Substitutions in a minibinder against a pyridoxamine 5'-phosphate oxidase family protein

The target was a pyridoxamine 5'-phosphate oxidase family protein from a Dehalococcoidia bacterium.

Target sequence: MIVGVERDSGPPSLSPSYYVMDGQDMLISTTSKRQKARSVRKNPEITLCVLDESFPFPYLTVYGKGAIDDDPTAALDVIIRIRERVSGKPLDEAGRKQAAETVEQEGRVALRVTPERFFSTPARAGQRRS

Starting binder sequence: GERKRRAARVLEELGRLLEQIAAALAELERRGNPAGARTASVFRALVAAHYEGVEAALSSKVTEEDARFFEDQLADNQEFFQLFVIKNQ

Here is the predicted structure of the unmutated complex.
Amino acid sequence: MIVGVERDSGPPSLSPSYYVMDGQDMLISTTSKRQKARSVRKNPEITLCVLDESFPFPYLTVYGKGAIDDDPTAALDVIIRIRERVSGKPLDEAGRKQAAETVEQEGRVALRVTPERFFSTPARAGQRRS
Amino acid sequence: GERKRRAARVLEELGRLLEQIAAALAELERRGNPAGARTASVFRALVAAHYEGVEAALSSKVTEEDARFFEDQLADNQEFFQLFVIKNQ
């Protein structure tokens, strides 16, 4: 998924990220110092682009509001859930301990995106995206 | 100046990351993992665009805001790649 946030000057920041769902909301792990968090605190407007990896590579654009959750418990939950989704298996005790250390050492936060609008492209037969 | 040195380090790291993505893409194609290979191809294009943006900035003035932005972009790209490798093991 690509995350788009405004900056004070220049073009918007685009960054790749994994995410997990929490009901209708989308949860992202980031740090309090990174552009995503700084931009969202200043302006909650956020754009997400979810690409389908399968031909013909349609995409879904999500327009919504971001909120930063500074609670270390929320940050830890998100990083664990993303790592479990990515690996396809539960984290063991060592993996959970390492995640907790990462949250503290890096100042990790949860970015909650509440979707407001969606746009999806129709598939295009015979065309390739690159 | 110091800000240009920070941007130059980001450019060097993005170059290394591009090499790593290219190697991962080749391995995923060899293995017959088309979904993973497509993700790697899109990600390679994104990182290449970031590389070009930093390279262009080095030909002009690099502000403190630019240097922070480049460092944040690099960190986000490196973090995504670490998770991408795990996903496609």

All structures and outcomes described here were computed predictions, and none was measured experimentally.

1. The first candidate carried F84L in binder helix 3, where Phe84 grazed target Tyr18. Predicted binding was essentially unchanged, and the starting design remained the parent, the best design so far and the basis for the next candidate. Leu84 made similarly faint contact, suggesting that the aromatic ring contributed little.

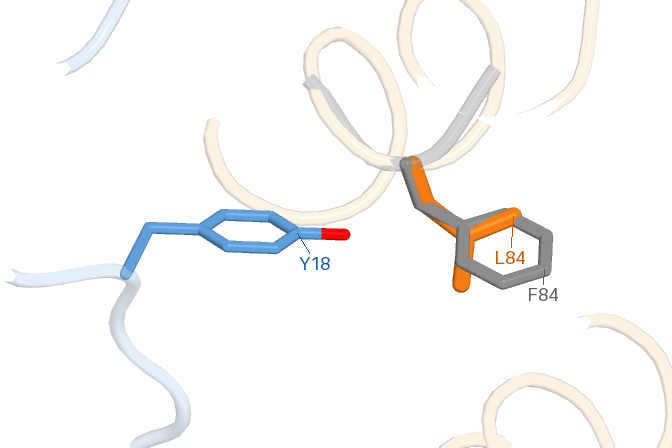
F84L beside target Tyr18, with the old side chain in gray, the new one in orange and the target in blue. These views use one predicted model apiece and draw its polar contacts as dashes; only those that persist from model to model count as bonds in the text.

2. L46R replaced a helix 2 leucine that rested against target Pro16. The result was a large predicted loss. Arg46 only brushed target Ile2 and Pro16. Binder Gln73 gained a hydrogen bond to the target Leu14 backbone, but binder Phe43, Phe69 and Leu83 lost contact with target Pro16, Ser13 and Val86, respectively. A long, charged side chain probably fitted this nonpolar site poorly.

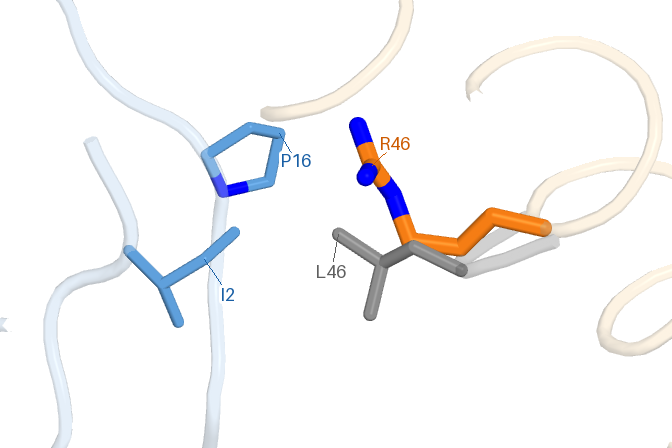
L46R with target Ile2 and Pro16.

3. L46E put an acid in place of the same leucine beside target Pro16. Predicted affinity was lower. Glu46 still lay against the proline, so the cost may have come from partly shielding a carboxylate from water without a compensating partner.

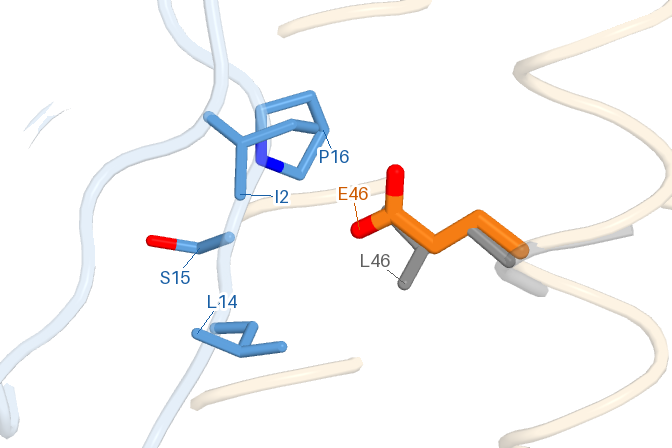
L46E with target Ile2, Leu14, Ser15 and Pro16.

4. F84I changed the phenylalanine that lightly touched target Tyr18. This candidate was expected to be a much weaker binder. Ile84 kept the marginal contact, leaving the outcome unexplained by the interface. Unlike phenylalanine and leucine, isoleucine branches at its beta carbon, which may have suited this part of the helix less well.

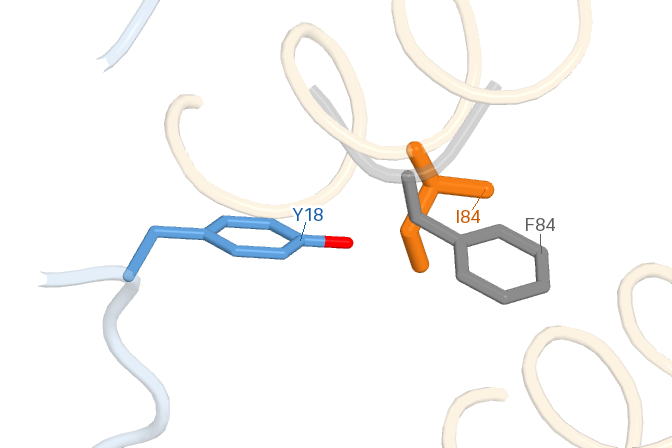
F84I beside target Tyr18.

5. F80N exchanged the helix 3 ring lying across target Pro16, Ser17 and Tyr18 for a small amide. Predicted binding was far weaker, and the binder could no longer be placed reliably on the target. The broad surface of Phe80 probably anchored the complex.

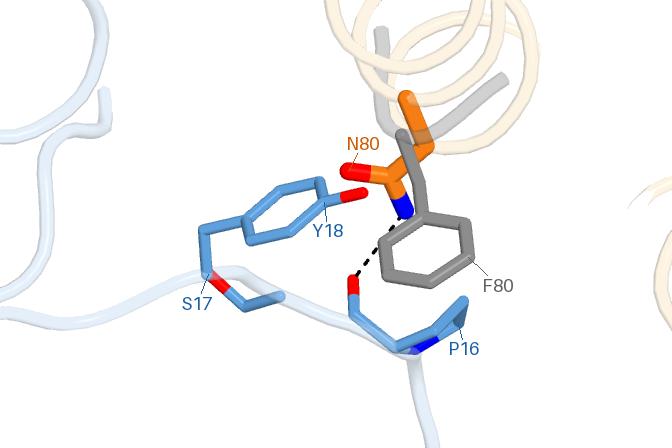
F80N with target Pro16, Ser17 and Tyr18.

6. D76E lengthened a helix 3 aspartate that contacted target Ser15 and formed salt bridges with target Arg34 and Lys36. The substitution was predicted to impair binding severely. Glu76 retained these interactions and also pressed against Arg34. Binder Gln73 gained hydrogen bonds to target Ser13 and Leu14, while binder Leu83 lost contact with target Val86. Accommodating the extra methylene may have shifted the helix, although the contacts did not clearly account for so large an effect.

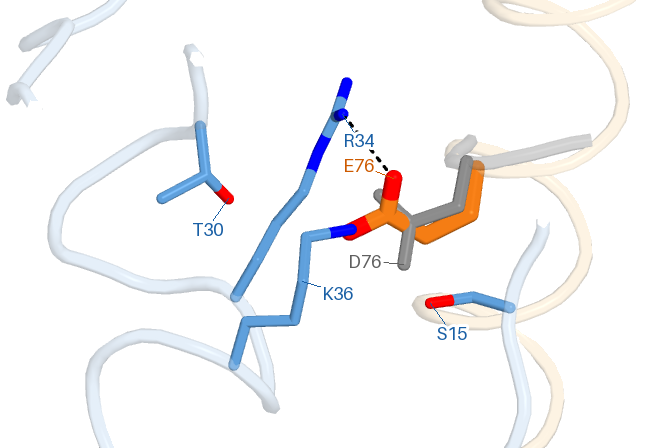
D76E with target Ser15, Thr30, Arg34 and Lys36.

7. F80L placed an aliphatic side chain where the ring had covered target Pro16, Ser17 and Tyr18. A large predicted loss followed, with no dependable binding arrangement. Hydrophobicity alone appeared insufficient, pointing to a need for the size or flat shape of phenylalanine.

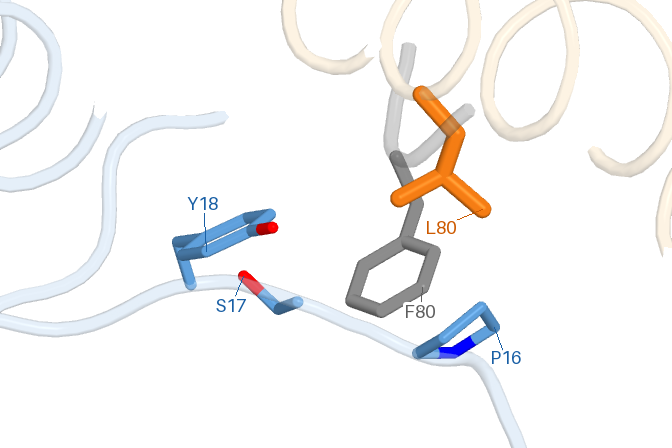
F80L with target Pro16, Ser17 and Tyr18.

8. T39R replaced a helix 2 threonine that was hydrogen-bonded to target Glu53. Predicted binding was weaker. Arg39 formed a salt bridge with Glu53, and binder Gln73 and Asn77 gained contacts along the target strand from Ser13 to Pro16. However, binder Arg38 came away from target Phe57, as did binder Phe43 from target Pro16. The lost packing may have outweighed the new interactions.

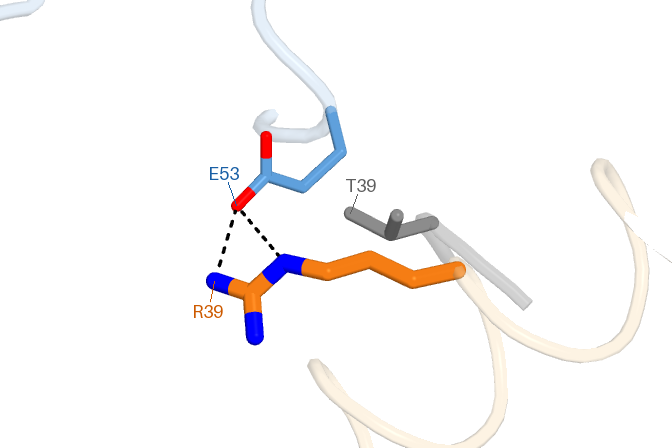
T39R beside target Glu53.

9. I86L altered a residue near the end of helix 3 that sat against target Val86 and Ser87. Predicted affinity was lower than the parent's. Leu86 kept both neighbors and binder Ala75 reached target Arg34, but binder Phe43 and Leu83 lost contact with target Pro16 and Val86, respectively. The different branching possibly changed how the binder was seated.

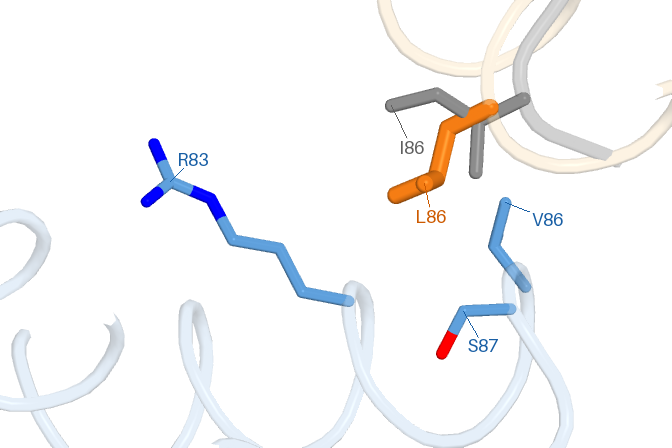
I86L with target Arg83, Val86 and Ser87.

10. R38H substituted histidine for the helix 2 arginine that leaned on target Phe57. This gave a predicted gain, and the candidate became the parent. His38 contacted both Phe57 and Glu53 of the target, and binder Ala35 also met Glu53. The compact ring probably fitted this target loop better than the long, flexible arginine.

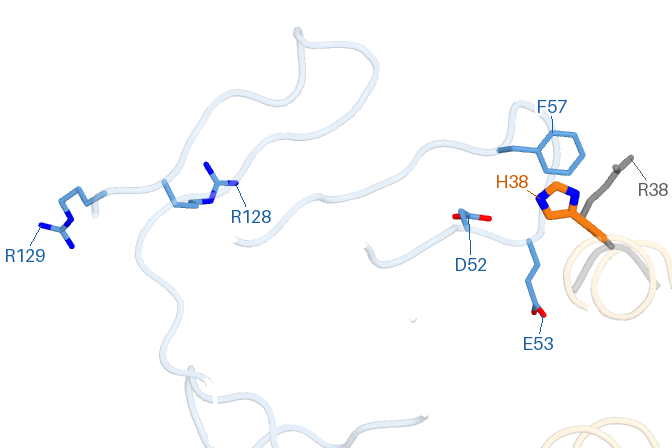
R38H with target Asp52, Glu53, Phe57, Arg128 and Arg129.

11. F69V, made on the R38H parent, shortened a helix 3 residue touching target Arg7 and Ser13. Predicted affinity stayed about level, and the substitution was not kept. Val69 retained only Arg7, while binder Val42 and Asp72 gained packing with target Leu51 and Gln35, respectively. The ring seemed dispensable, or its removal was offset elsewhere.

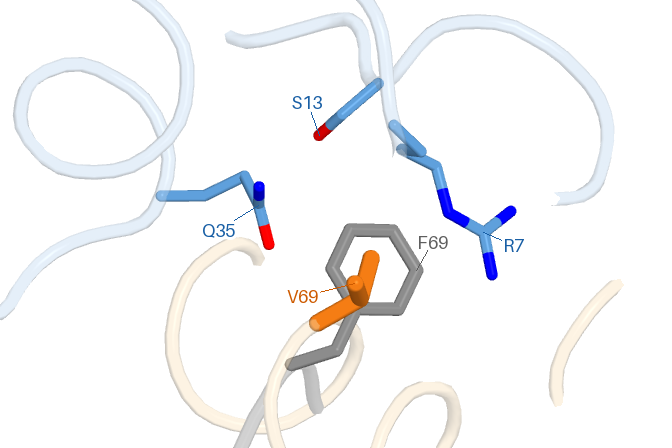
F69V with target Arg7, Ser13 and Gln35.

12. L46I exchanged the leucine against target Pro16 for its isomer. The change was predicted to impair binding. Ile46 contacted target Ile2 instead of the proline, suggesting that shape mattered here as well as nonpolar character.

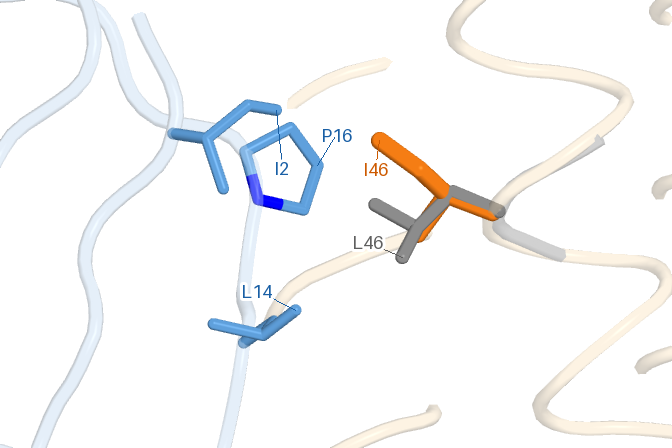
L46I with target Ile2, Leu14 and Pro16.

13. F43H introduced a more polar ring at a helix 2 position that also contacted target Pro16. There was no appreciable change in predicted binding, and the parent was retained. His43 only skimmed the proline, but binder Asn77 now met it and binder Lys87 reached target Val86, which may have compensated.

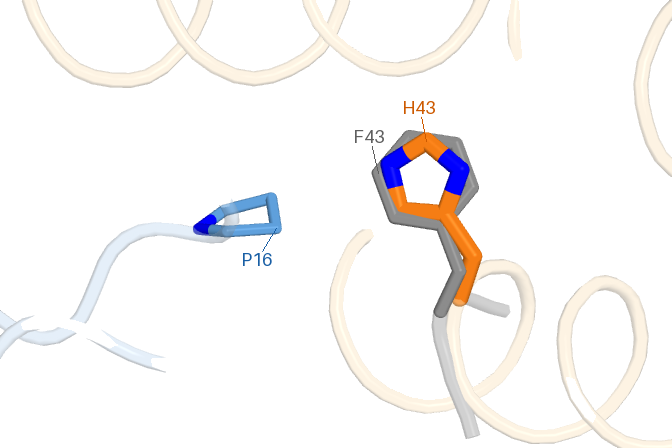
F43H beside target Pro16.

14. K87L removed the charge from a helix 3 residue lying against target Tyr18. The candidate was expected to be a weaker binder. Leu87 touched both Tyr18 and Val86 of the target, so the local contacts offered no explanation. The charge or flexibility of lysine may have been useful near the binder's terminus.

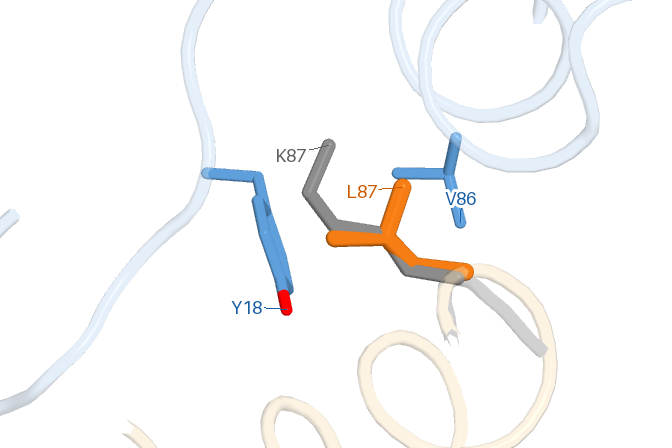
K87L with target Tyr18 and Val86.

15. Q73E converted a helix 3 glutamine in faint contact with target Leu14 to an acid. Predicted affinity was higher, making R38H+Q73E the parent. Glu73 had no persistent target partner, so direct contact did not explain the gain. The added negative charge may have complemented the basic patch formed by target Arg34, Lys36 and Arg38 from a distance.

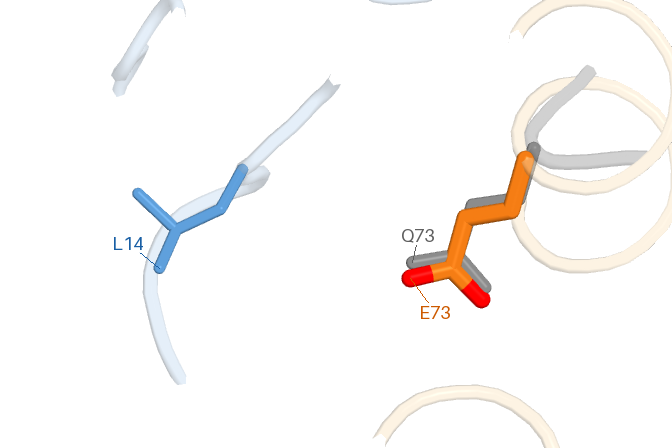
Q73E beside target Leu14.

16. A35Y enlarged the helix 2 alanine adjoining target Glu53. Relative to the new parent, it produced a predicted loss. Tyr35 touched target Ser54 as well as Glu53, so no missing contact accounted for the result. A small residue may have let the helix sit more comfortably against this loop.

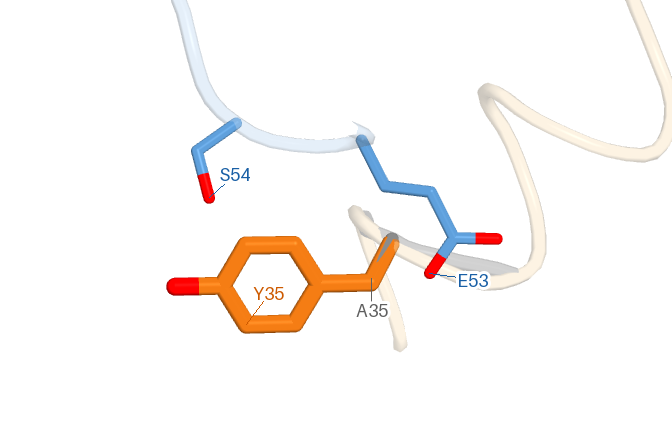
A35Y with target Glu53 and Ser54.

17. L46V shortened the leucine that met target Pro16. Predicted binding was weaker. Val46 made no sustained contact with the target. Together with the arginine, glutamate and isoleucine candidates, this suggested that the site favored a nonpolar side chain with the reach and shape to cover Pro16.

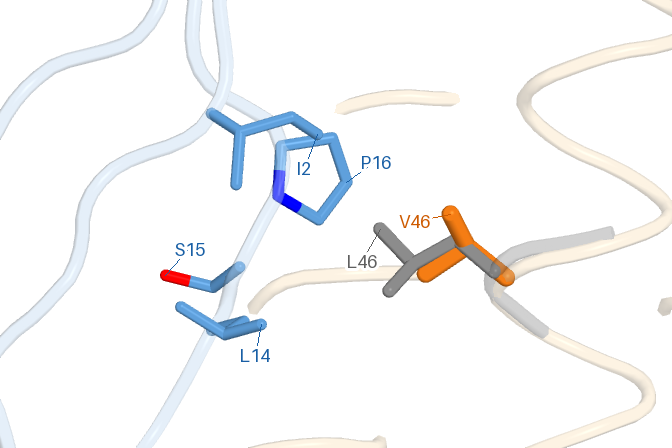
L46V with target Ile2, Leu14, Ser15 and Pro16.

18. F80L was made on the R38H+Q73E parent, in which Phe80 still spanned target Pro16, Ser17 and Tyr18. Predicted affinity was again far lower, and the binder's placement became uncertain. The improvements elsewhere apparently did not relieve its dependence on this ring.

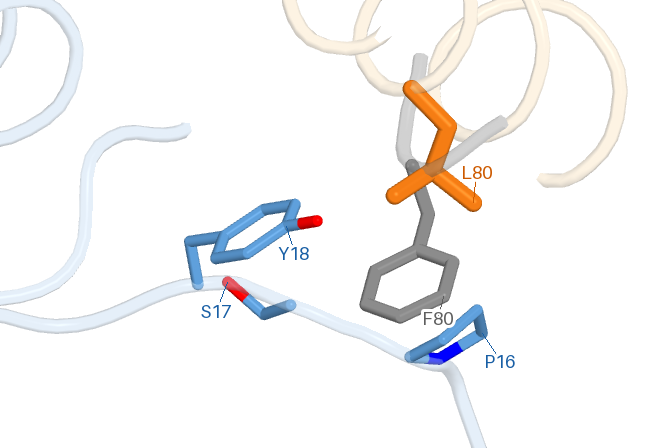
F80L in the R38H+Q73E parent, with target Pro16, Ser17 and Tyr18.

19. E79K reversed the charge of a helix 3 glutamate that formed salt bridges with target Arg34 and Arg108. It was predicted to impair binding greatly. Lys79 paired with target Glu106 but lay close to target Arg83 and Arg108. Binder Glu73, Ala75 and Asn77 gained contacts, while binder Asp76 came away from target Ser15. Loss of the original salt bridges and repulsion between like charges probably dominated.

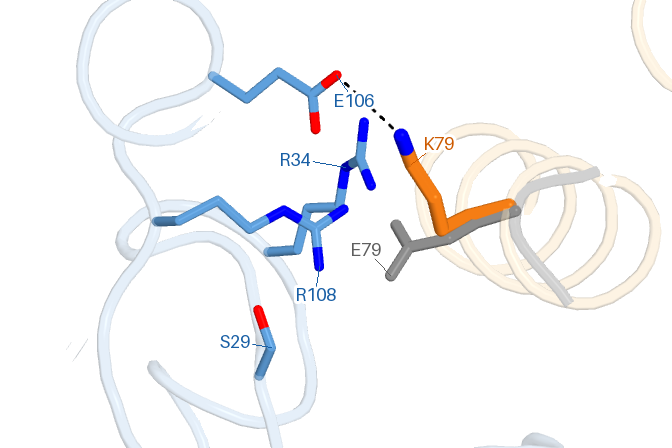
E79K with target Ser29, Arg34, Glu106 and Arg108.

The best design overall was R38H+Q73E. Its interface was modelled with confidence, and it was expected to be a much stronger binder than the starting design.

Final binder sequence: GERKRRAARVLEELGRLLEQIAAALAELERRGNPAGAHTASVFRALVAAHYEGVEAALSSKVTEEDARFFEDELADNQEFFQLFVIKNQ

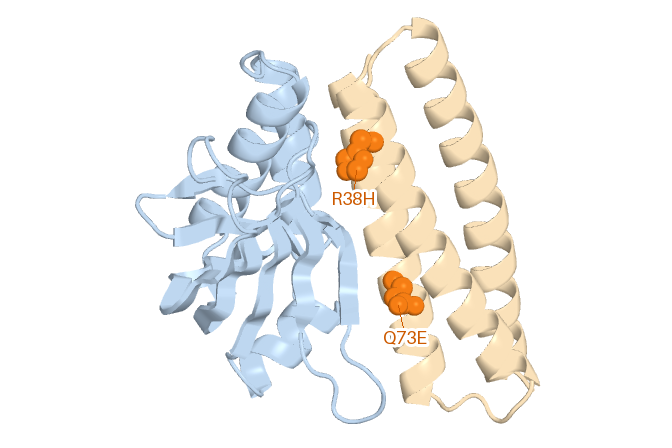
The final complex, with the target in pale blue, the binder in pale orange and the R38H+Q73E side chains as orange spheres.

Overall, the predictions favored closely fitted nonpolar side chains over the target segment from Pro16 to Tyr18. The binder depended on the aromatic ring of Phe80, and Leu46 outperformed both charged and beta-branched replacements. Toward the end of helix 3, binder Leu83, Ile86 and Lys87 covered target Tyr18, Val86 and Ser87, with isoleucine preferred to leucine at binder position 86 and lysine to leucine at 87. Binder positions 43, 69 and 84 tolerated histidine, valine and leucine, respectively, although position 84 did not tolerate isoleucine.

The predictions also favored an acidic helix 3 opposite target Arg34, Lys36, Arg38 and Arg108. Binder Asp72, Asp76 and Glu79 supplied the salt bridges, with the short acid preferred at 76, and Glu73 helped without a steady partner. Against target Glu53 and Phe57, the favored binder residues were compact: Ala35, His38 and the hydrogen-bonding Thr39. Changes to avoid were removing the ring at binder position 80, lengthening the acid at 76, reversing the charge at 79 and adding bulk at 35 or 39. New contacts alone were a poor guide, since several candidates gained them and still had lower predicted affinity.